# Side-chain swaps in a minibinder against a Nonomuraea DUF1850 protein

The target was a DUF1850 domain-containing protein from Nonomuraea.

Target sequence: MAALGTGGDAGRPTVNGLPVVAGTFSIAYVHSVYRAPSAEVFTVEGTRFTMRAVVSLSGGVLDYYALEGERARLPGGAYVLRPAEPATYEELTLLATPIGRRTLVSGGRCLPLYPERGAREVRLALALAQPAPGVPCPGVFAALQPVLLLEHPVQPR

Starting binder sequence: MTRSEEKLELLIEAVENSDAEVVDEVDADPPQIVVRRDGGEVLVNFSSGLIVVALPGSARVLGRFSYEEMKERYGFDEEALEAIFELLREAAR

A model of the two together, with the target as the first chain:
């Protein structure tokens, strides 16, 4: 039911204020055990979002999801897991810390979710809203950016 | 020295006396560990009177215990580990 492109300014699809570009967003993070830049890639379906892939610079990170699916190594060296039965959420509550550095990513723009110190529980939710500008993405995620920007189904080419 | 650090140490001791394993420990503010048992893993974070249990990969929160609840019901020992891993089993259902 996205109100995108209505003549009035009814707001745009956002995830926690970050504009959702091309119907997708990711949660980038640094994995607590492997210390590897990783991400979960979602598609947006109205007020819901579905995890379509997990990507990481370390293949071991994929095992933490305990999911059946197709695994591959992408050009550039990242590993991907595409779940056989992707999970769909109306909301998620995440534990955000400066160690894991969980950060929303869409359209090459970022929104860090974690506090400077301590921990914060962050609820992810879609809303039609006035978007807040994202920030440049942290450098720790630079190696993931090409994969996150190419998370369209162009692989069959 | 801090209340969180004392409770973390108690839980680590319980892990060491069990068939579980601490596979990561971060001496940060707040402290946290990742605990593995039978191929399942949980992240346990000790923040401001709460013990937050999450998936180590996705950081999805599975549940919470207050320090008082953990002390009174589970004793920061083997029963605490069982309660923590029950959250994982419920989520994996």
């Amino acid at each position: 039911m996205a109100a995108l492109g209505t003549g009035g300014d009814a707001g745009r699809p956002t995830v926690n204020g970050l504009p959702v570009v091309a119907g997708t967003f990711s949660i980038a993070y640094v994995h607590s055990v492997y210390r590897a830049p990783s991400a979960e890639v979602f598609t947006v379906e109205g007020t819901r979002f579905t995890m379509r892939a997990v990507v990481s610079l370390s293949g071991g990170v994929l095992d933490y999801y305990a999911l059946e699916g197709e695994r591959a190594r992408l050009p550039g060296g990242a590993y991907v897991l595409r779940p056989a039965e992707p999970a769909t959420y109306e909301e998620l509550t995440l534990l955000a810390t400066p160690i894991g550095r969980r950060t929303l990513v869409s359209g090459g723009r970022c929104l860090p979710l974690y506090p400077e110190r301590g921990a914060r529980e962050v609820r992810l939710a879609l809303a039609l809203a006035q978007p807040a500008p994202g920030v440049p993405c942290p450098g720790v995620f630079a190696a993931l950016q090409p994969v996150l920007l190419l998370e369209h189904p162009v692989q069959p080419r | 020295m801090t209340r969180s650090e004392e409770k973390l140490e108690l839980l680590i001791e319980a892990v060491e006396n069990s068939d579980a394993e601490v596979v990561d420990e971060v001496d940060a503010d707040p402290p946290q560990i990742v605990v593995r048992r039978d191929g399942g893993e949980v992240l346990v974070n000790f923040s401001s009177g709460l013990i937050v249990v999450a998936l180590p990969g996705s950081a999805r929160v599975l549940g919470r215990f207050s320090y008082e609840e953990m002390k009174e019901r589970y004793g920061f020992d083997e029963e605490a580990l069982e309660a923590i891993f029950e959250l994982l089993r419920e989520a994996a259902r």

All structures and binding outcomes described here were computed, and none was measured by experiment.

## The binder loop facing target Leu95 and Arg102

The first mutant, A59F, was predicted to impair binding severely. In the starting design, binder Ala59 formed a backbone hydrogen bond with target Leu95 and rested against target Arg102. With phenylalanine there, no reliable binding mode emerged, suggesting that this sequence could not readily accommodate the ring. The starting design remained the parent sequence.

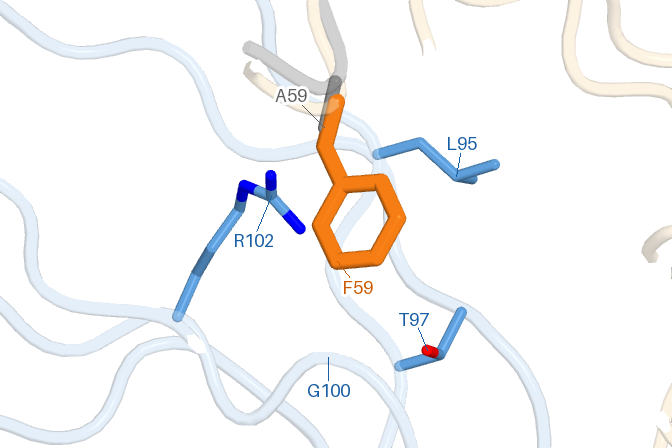
A59F overlaid on the parent pose, with the old side chain in gray, the new one in orange and target Leu95, Thr97, Gly100 and Arg102 in blue. Each close-up shows one of several predicted models, with close polar atoms joined by dashes; only those that persist from model to model count as bonds in the text.

Predicted affinity also fell sharply with Q32E/E41S/A59F/E79S. Binder Gln32 had grazed target Ser32, Thr97 and Ile99, binder Glu41 had leaned on target Tyr64, and binder Glu79 had no lasting contact. The mutant could not be placed with confidence and was dropped. A59F alone may have been enough to explain this, so the other swaps could not be judged.

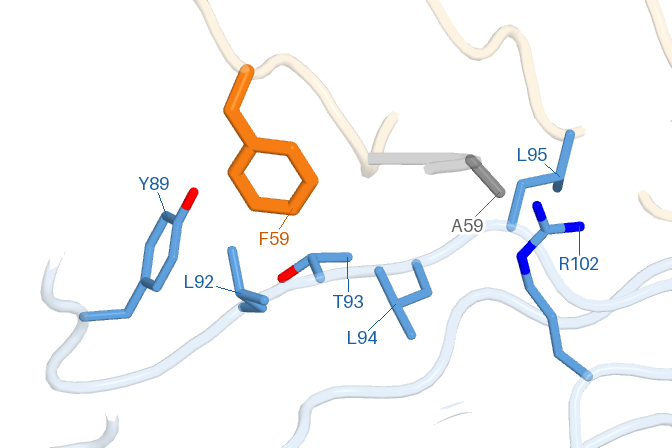
A59F overlaid on the parent pose near target Leu92 through Leu95 and Arg102.

A28V/S58H/R64H was expected to reduce affinity greatly. It altered three contacting binder residues: Ala28, which lay against target Ile99; Ser58, whose backbone bonded to target Arg102; and Arg64, which formed a salt bridge with target Glu121. No dependable complex emerged. Histidine, shorter and mostly neutral, would poorly replace that arginine, although the two bulkier loop residues could also have been responsible.

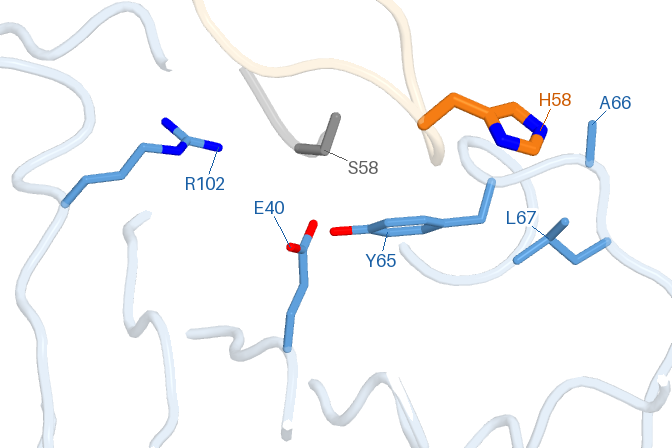
S58H superimposed on the parent pose, with target Glu40, Tyr65 and Arg102.

G57S left predicted affinity essentially unchanged. The backbone of binder Gly57 had hydrogen-bonded to target Tyr29 and Arg102. Serine kept the Arg102 bond and traded the other for a hydrogen bond to target His31 and contact with Tyr65. The exchange appeared to be an even one, and glycine was retained.

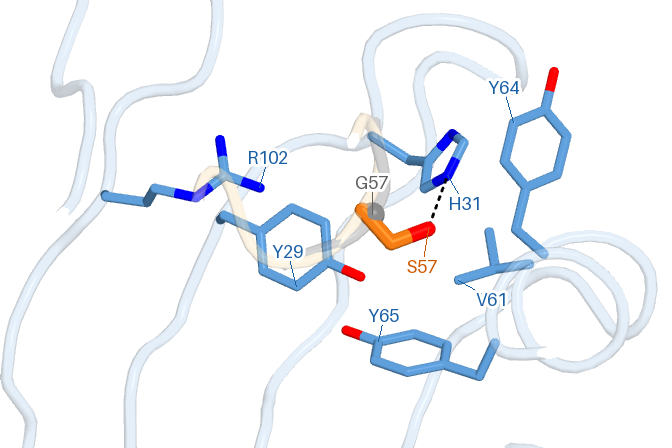
G57S among target Tyr29, His31, Tyr64, Tyr65 and Arg102.

## The binder's sheet and adjoining loop

E41Q was predicted to improve binding. On the binder's third strand, glutamine lay against target Tyr64 as glutamate had, while binder Arg64 lost its close packing with target Glu121 but kept the salt bridge. These contacts did not explain the gain, though a neutral amide may be cheaper than a carboxylate to shield from water beside an aromatic ring. This mutant became the parent sequence.

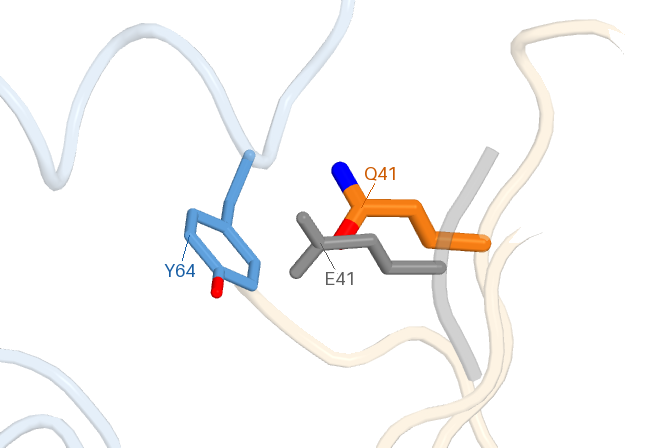
E41Q beside target Tyr64.

Adding Q32E made no appreciable difference to predicted affinity. This residue on the binder's second strand went from grazing target Thr97 to grazing target Ser32, and binder Val26 and Ala28 lost their contacts with target Ile99. The new charge found no firm partner, and the swap was not kept.

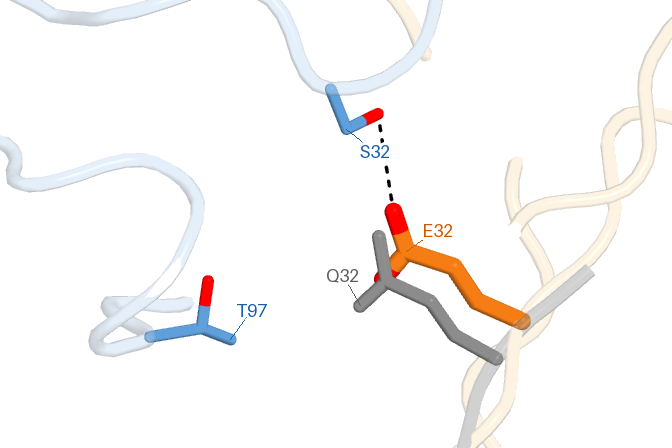
Q32E near target Ser32 and Thr97.

V23I/A59F/E79D was expected to enhance affinity, and all three swaps were carried forward. Like alanine, binder Phe59 bonded to the backbone of target Leu95 and lay against Leu95 and Arg102, whose side chains can offer a ring a broad surface. Neither Ile23 nor Asp79 of the binder held a steady contact, and its Val26 and Pro56 loosened from target Ile99 and Tyr64, respectively. The contrast with A59F alone suggested that tolerance of the ring depended on binder Gln41, Ile23 or Asp79, but no single swap could be credited.

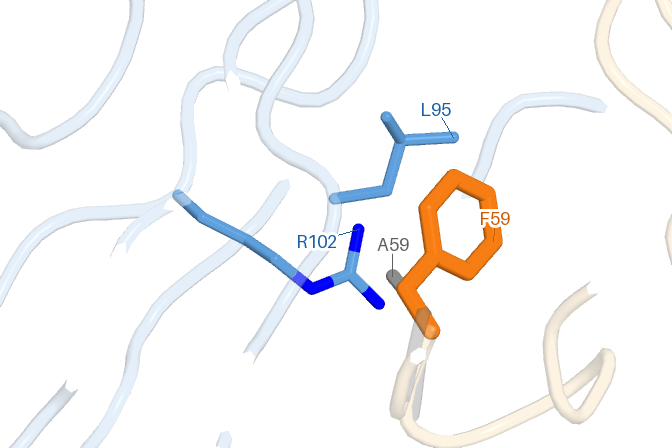
A59F against target Leu95 and Arg102.

With E6R/Q41E/V61I/G75N, predicted affinity fell steeply. Binder Ile61 preserved valine's backbone bond to target Thr93 and its contacts with Thr93, Leu94, Leu95 and Glu121. However, binder Val52 parted from target Leu95, binder Gly57 lost its bond to target Tyr65, and position 41 no longer brushed target Asp63 and Tyr64. Binder positions 6 and 75 had no lasting contacts. Undoing E41Q plausibly contributed, as might the extra methyl group at the closely surrounded position 61.

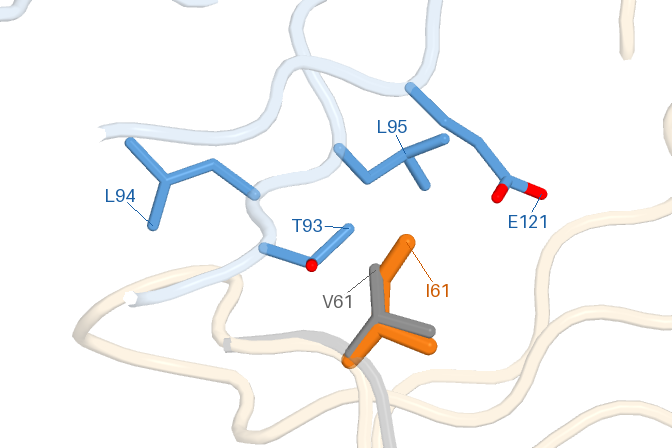
V61I with target Thr93, Leu94, Leu95 and Glu121.

Q41V/L43F/N45A/R64E was predicted to impair binding severely, and it gave no trustworthy complex. On the binder's third strand, Asn45 had rested on target Leu95, with Leu43 grazing the same residue and Gln41 near target Asp63 and Tyr64. R64E replaced the salt-bridge partner of target Glu121 with a like charge. Repulsion was a reasonable explanation, but could not be separated from the reshaping of the strand.

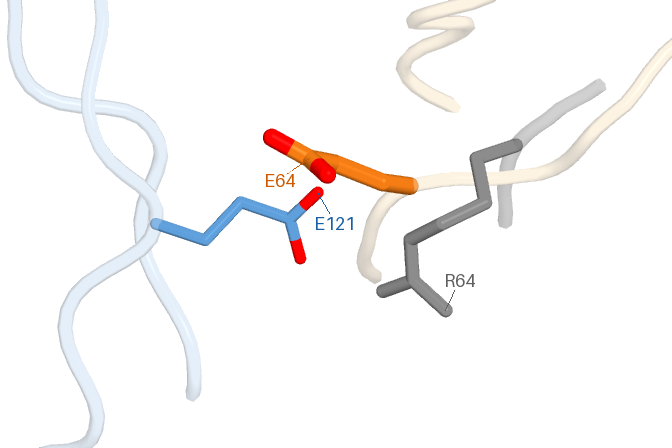
R64E overlaid on the parent pose beside target Glu121.

V34M was expected to reduce affinity. Binder Val34, on the second strand, had no persistent contact with the target, whereas the longer methionine reached target Tyr64. The added contact may have been outweighed by the loss of a branched residue well suited to a strand, and valine stayed.

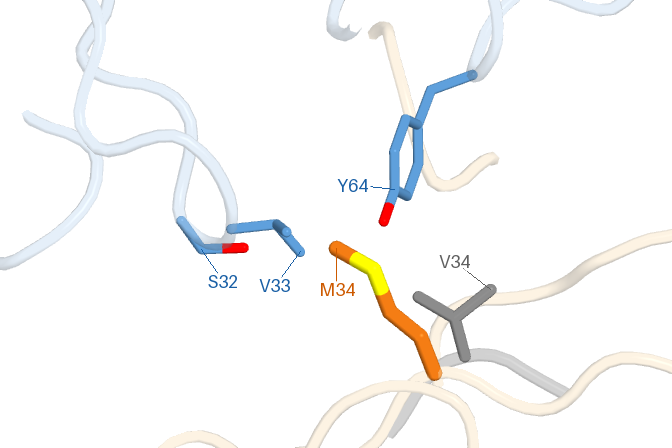
V34M near target Ser32, Val33 and Tyr64.

When Q32E was made again, now in the parent sequence containing Phe59, predicted affinity rose. Glutamate only brushed target Ser32 and Thr97, as glutamine had, but binder Val26 gained a contact with target Ser32. Since the same swap had been neutral earlier, its benefit seemed to depend on the surrounding sequence, perhaps through a small adjustment in how the sheet sat. Glu32 was carried forward.

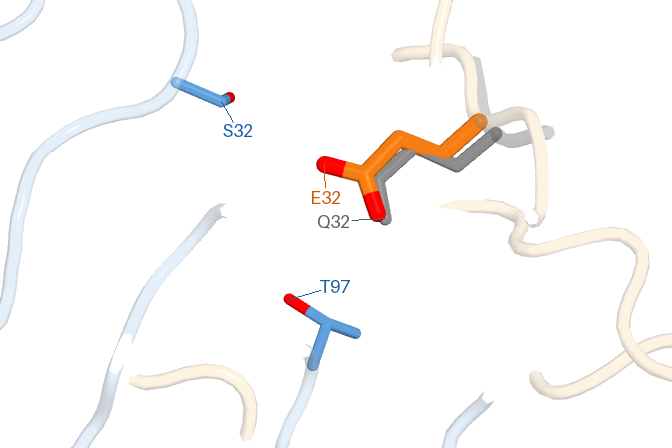
Q32E alongside target Ser32 and Thr97.

## The binder's helices and the rim of the interface

S4D/K7M/R73K was predicted to impair binding greatly. All three positions lay in binder helices and had no sustained contact with the target, yet the mutant could not be positioned reliably. The contacts offered no explanation, leaving an indirect effect on the fold or its surface charge as a possibility.

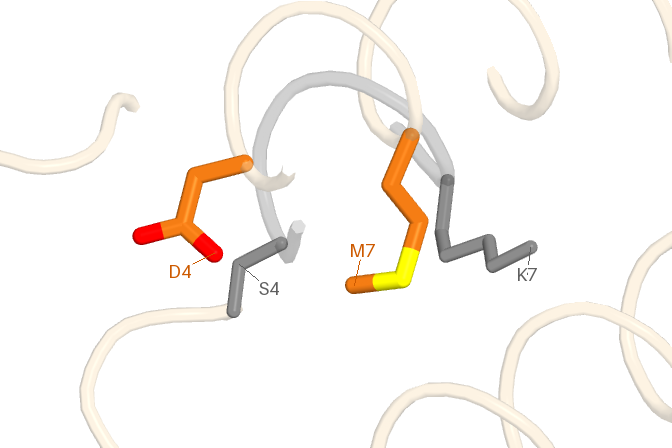
S4D and K7M overlaid on the parent pose, with no target residue close enough to be drawn.

Predicted affinity fell sharply for D24K/P30R/F59R/R60H. Binder Lys24 gave up aspartate's contacts with target Val33 and Tyr64, including the hydrogen bond to Tyr64. Binder Arg59 kept the backbone bond to target Leu95 but brought a positive charge close to target Arg102. New hydrogen bonds, including those from binder Arg30 to target Thr97 and from binder His60 to target Glu40, did not compensate. Charge repulsion and the loss of Asp24 were both plausible causes.

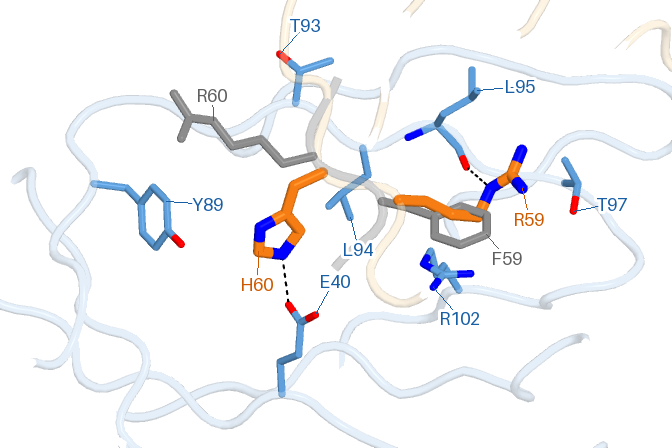
F59R and R60H with target Glu40, Leu94, Leu95 and Arg102.

The single swap E32H was expected to reduce affinity by a large margin. Although binder Glu32 had only skimmed target Ser32 and Thr97, histidine left no credible binding mode. Because glutamine had also supported a complex, loss of charge alone seemed an insufficient reason. The bulkier, less flexible imidazole may have fitted this edge poorly.

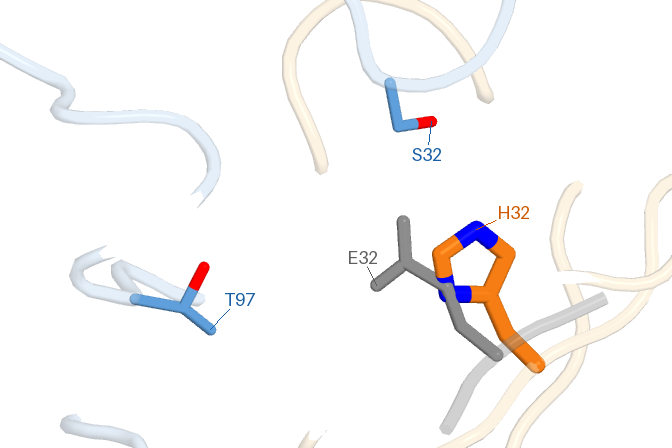
E32H near target Ser32 and Thr97.

K7M/Q41S/S48D/F59Y was predicted to improve binding and became the parent sequence. Binder Tyr59 retained the backbone bond to target Leu95 and the packing against Leu95 and Arg102, while binder Gly57 gained a backbone bond with target Tyr64. Binder Met7, Ser41 and Asp48 made no steady contacts. A hydroxyl-bearing ring may suit a site shared by leucine and arginine, and serine kept position 41 neutral, but the individual contributions were unresolved.

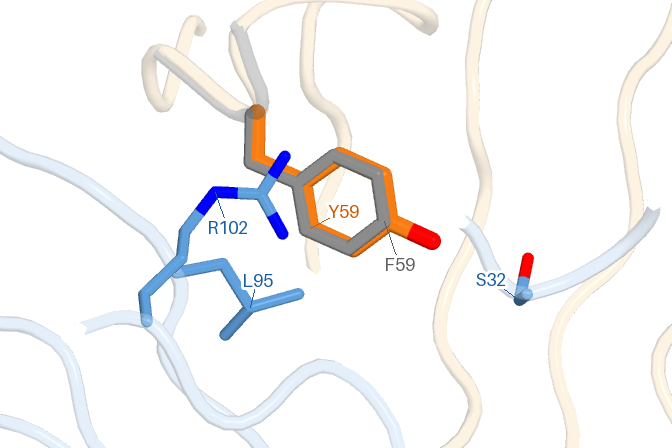
F59Y with target Ser32, Leu95 and Arg102.

## The turn beside target Tyr64 and the binder's third strand

P56V caused a large fall in predicted affinity. Valine made fuller contact with target Tyr64 than binder Pro56 had, and the backbone of binder Ser58 gained a bond to target Arg102. However, Tyr64 lost its packing with binder Asp24 and its backbone bond with binder Gly57. Proline's constrained backbone probably helped hold the loop in a shape that allowed those interactions.

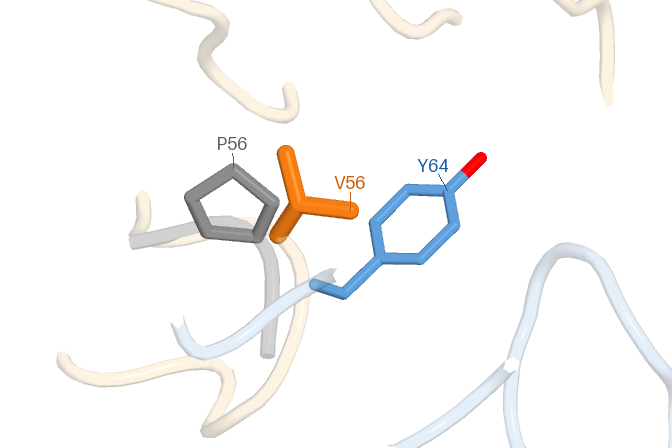
P56V beside target Tyr64.

G57V was predicted to impair binding. Valine lay against target Tyr29, Tyr64 and Tyr65 and kept the backbone bond to Arg102, but lost glycine's bonds to Tyr64 and Tyr65. Binder Asp24 also let go of target Val33 and Tyr64. As serine had been tolerated in the starting design, the difficulty appeared to lie in valine's branched bulk rather than in any strict need for glycine.

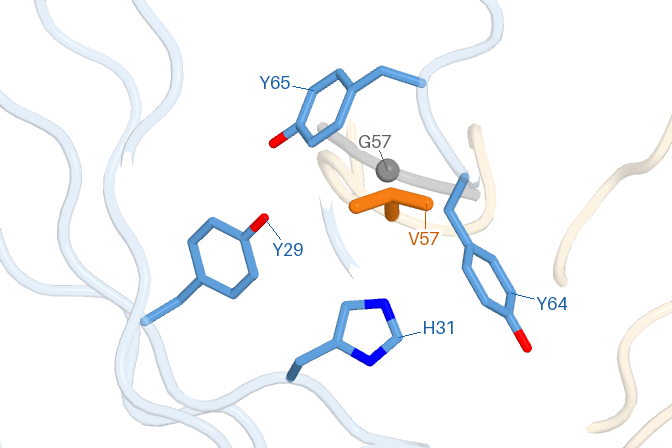
G57V among target Tyr29, His31, Tyr64 and Tyr65.

F46R was expected to reduce affinity greatly. Neither residue at this position on the binder's third strand made steady contact with the target, yet the binder shifted. Its Asp24 and Ala28 lost their packing with target Tyr64 and Ile99, respectively, and its Gly57 lost the bond to target Tyr65. Phe46 may have supported the binder's own hydrophobic core, a role for which arginine is ill suited.

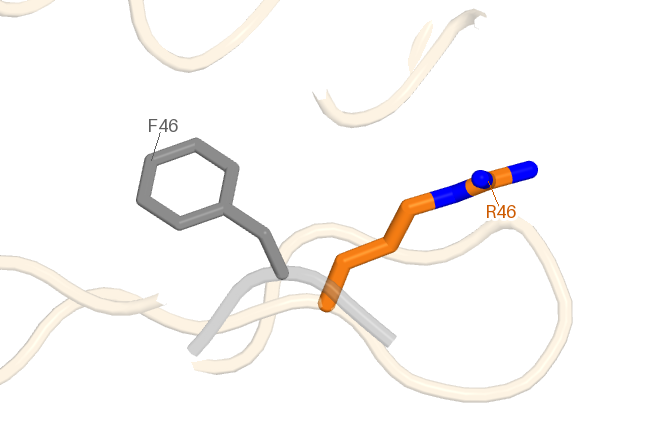
F46R, with no target residue near enough to be shown.

## The interface as a whole

The best design was the one produced by K7M/Q41S/S48D/F59Y, and it differed from the start by K7M/V23I/Q32E/E41S/S48D/A59Y/E79D. Its predicted affinity was far higher than that of the starting design, and its interface was modelled with confidence.

Final binder sequence: MTRSEEMLELLIEAVENSDAEVIDEVDADPPEIVVRRDGGSVLVNFSDGLIVVALPGSYRVLGRFSYEEMKERYGFDEDALEAIFELLREAAR

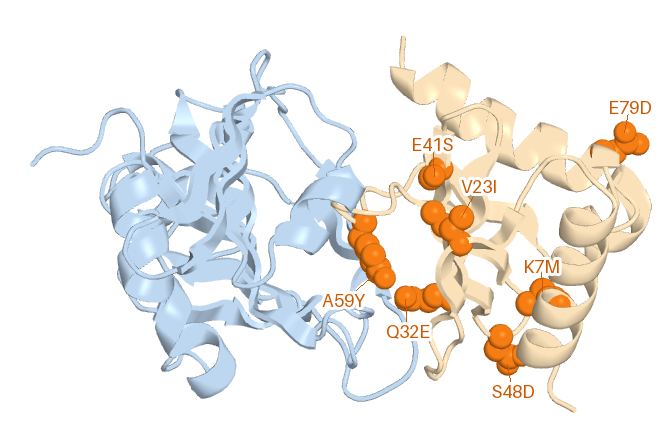
The final complex, with the target in pale blue, the binder in pale orange and side chains that differ from the start as orange spheres.

The predictions favored a binder that engaged this target through the backbone of one loop: Gly57 bonded to target Tyr64, Tyr65 and Arg102, residue 59 to target Leu95, and Val61 to target Thr93. That loop fared best with proline at 56, a small residue at 57 and an aromatic ring at 59, although the ring was accepted only alongside other swaps. Around it, the favored design kept Asp24 against target Val33 and Tyr64, Asn45 and Val52 on target Leu95, Arg60 on target Leu92, and a positive Arg64 opposite target Glu121. Compact nonpolar residues at binder positions 26, 28 and 30 completed the surface. At the binder's edges, glutamate was preferred at 32 in the later sequence, and a neutral polar residue at 41.

The predictions argued against valine at binder position 56 or 57, methionine at 34, histidine at 32 and arginine in place of Phe46. Less directly, because the evidence came from combined swaps, they also disfavored like charges facing target Arg102 or Glu121. Extra hydrophobic contact with target Tyr64 repeatedly accompanied lower predicted affinity, so preserving the loop's shape and backbone hydrogen bonds appeared more valuable than adding bulk there.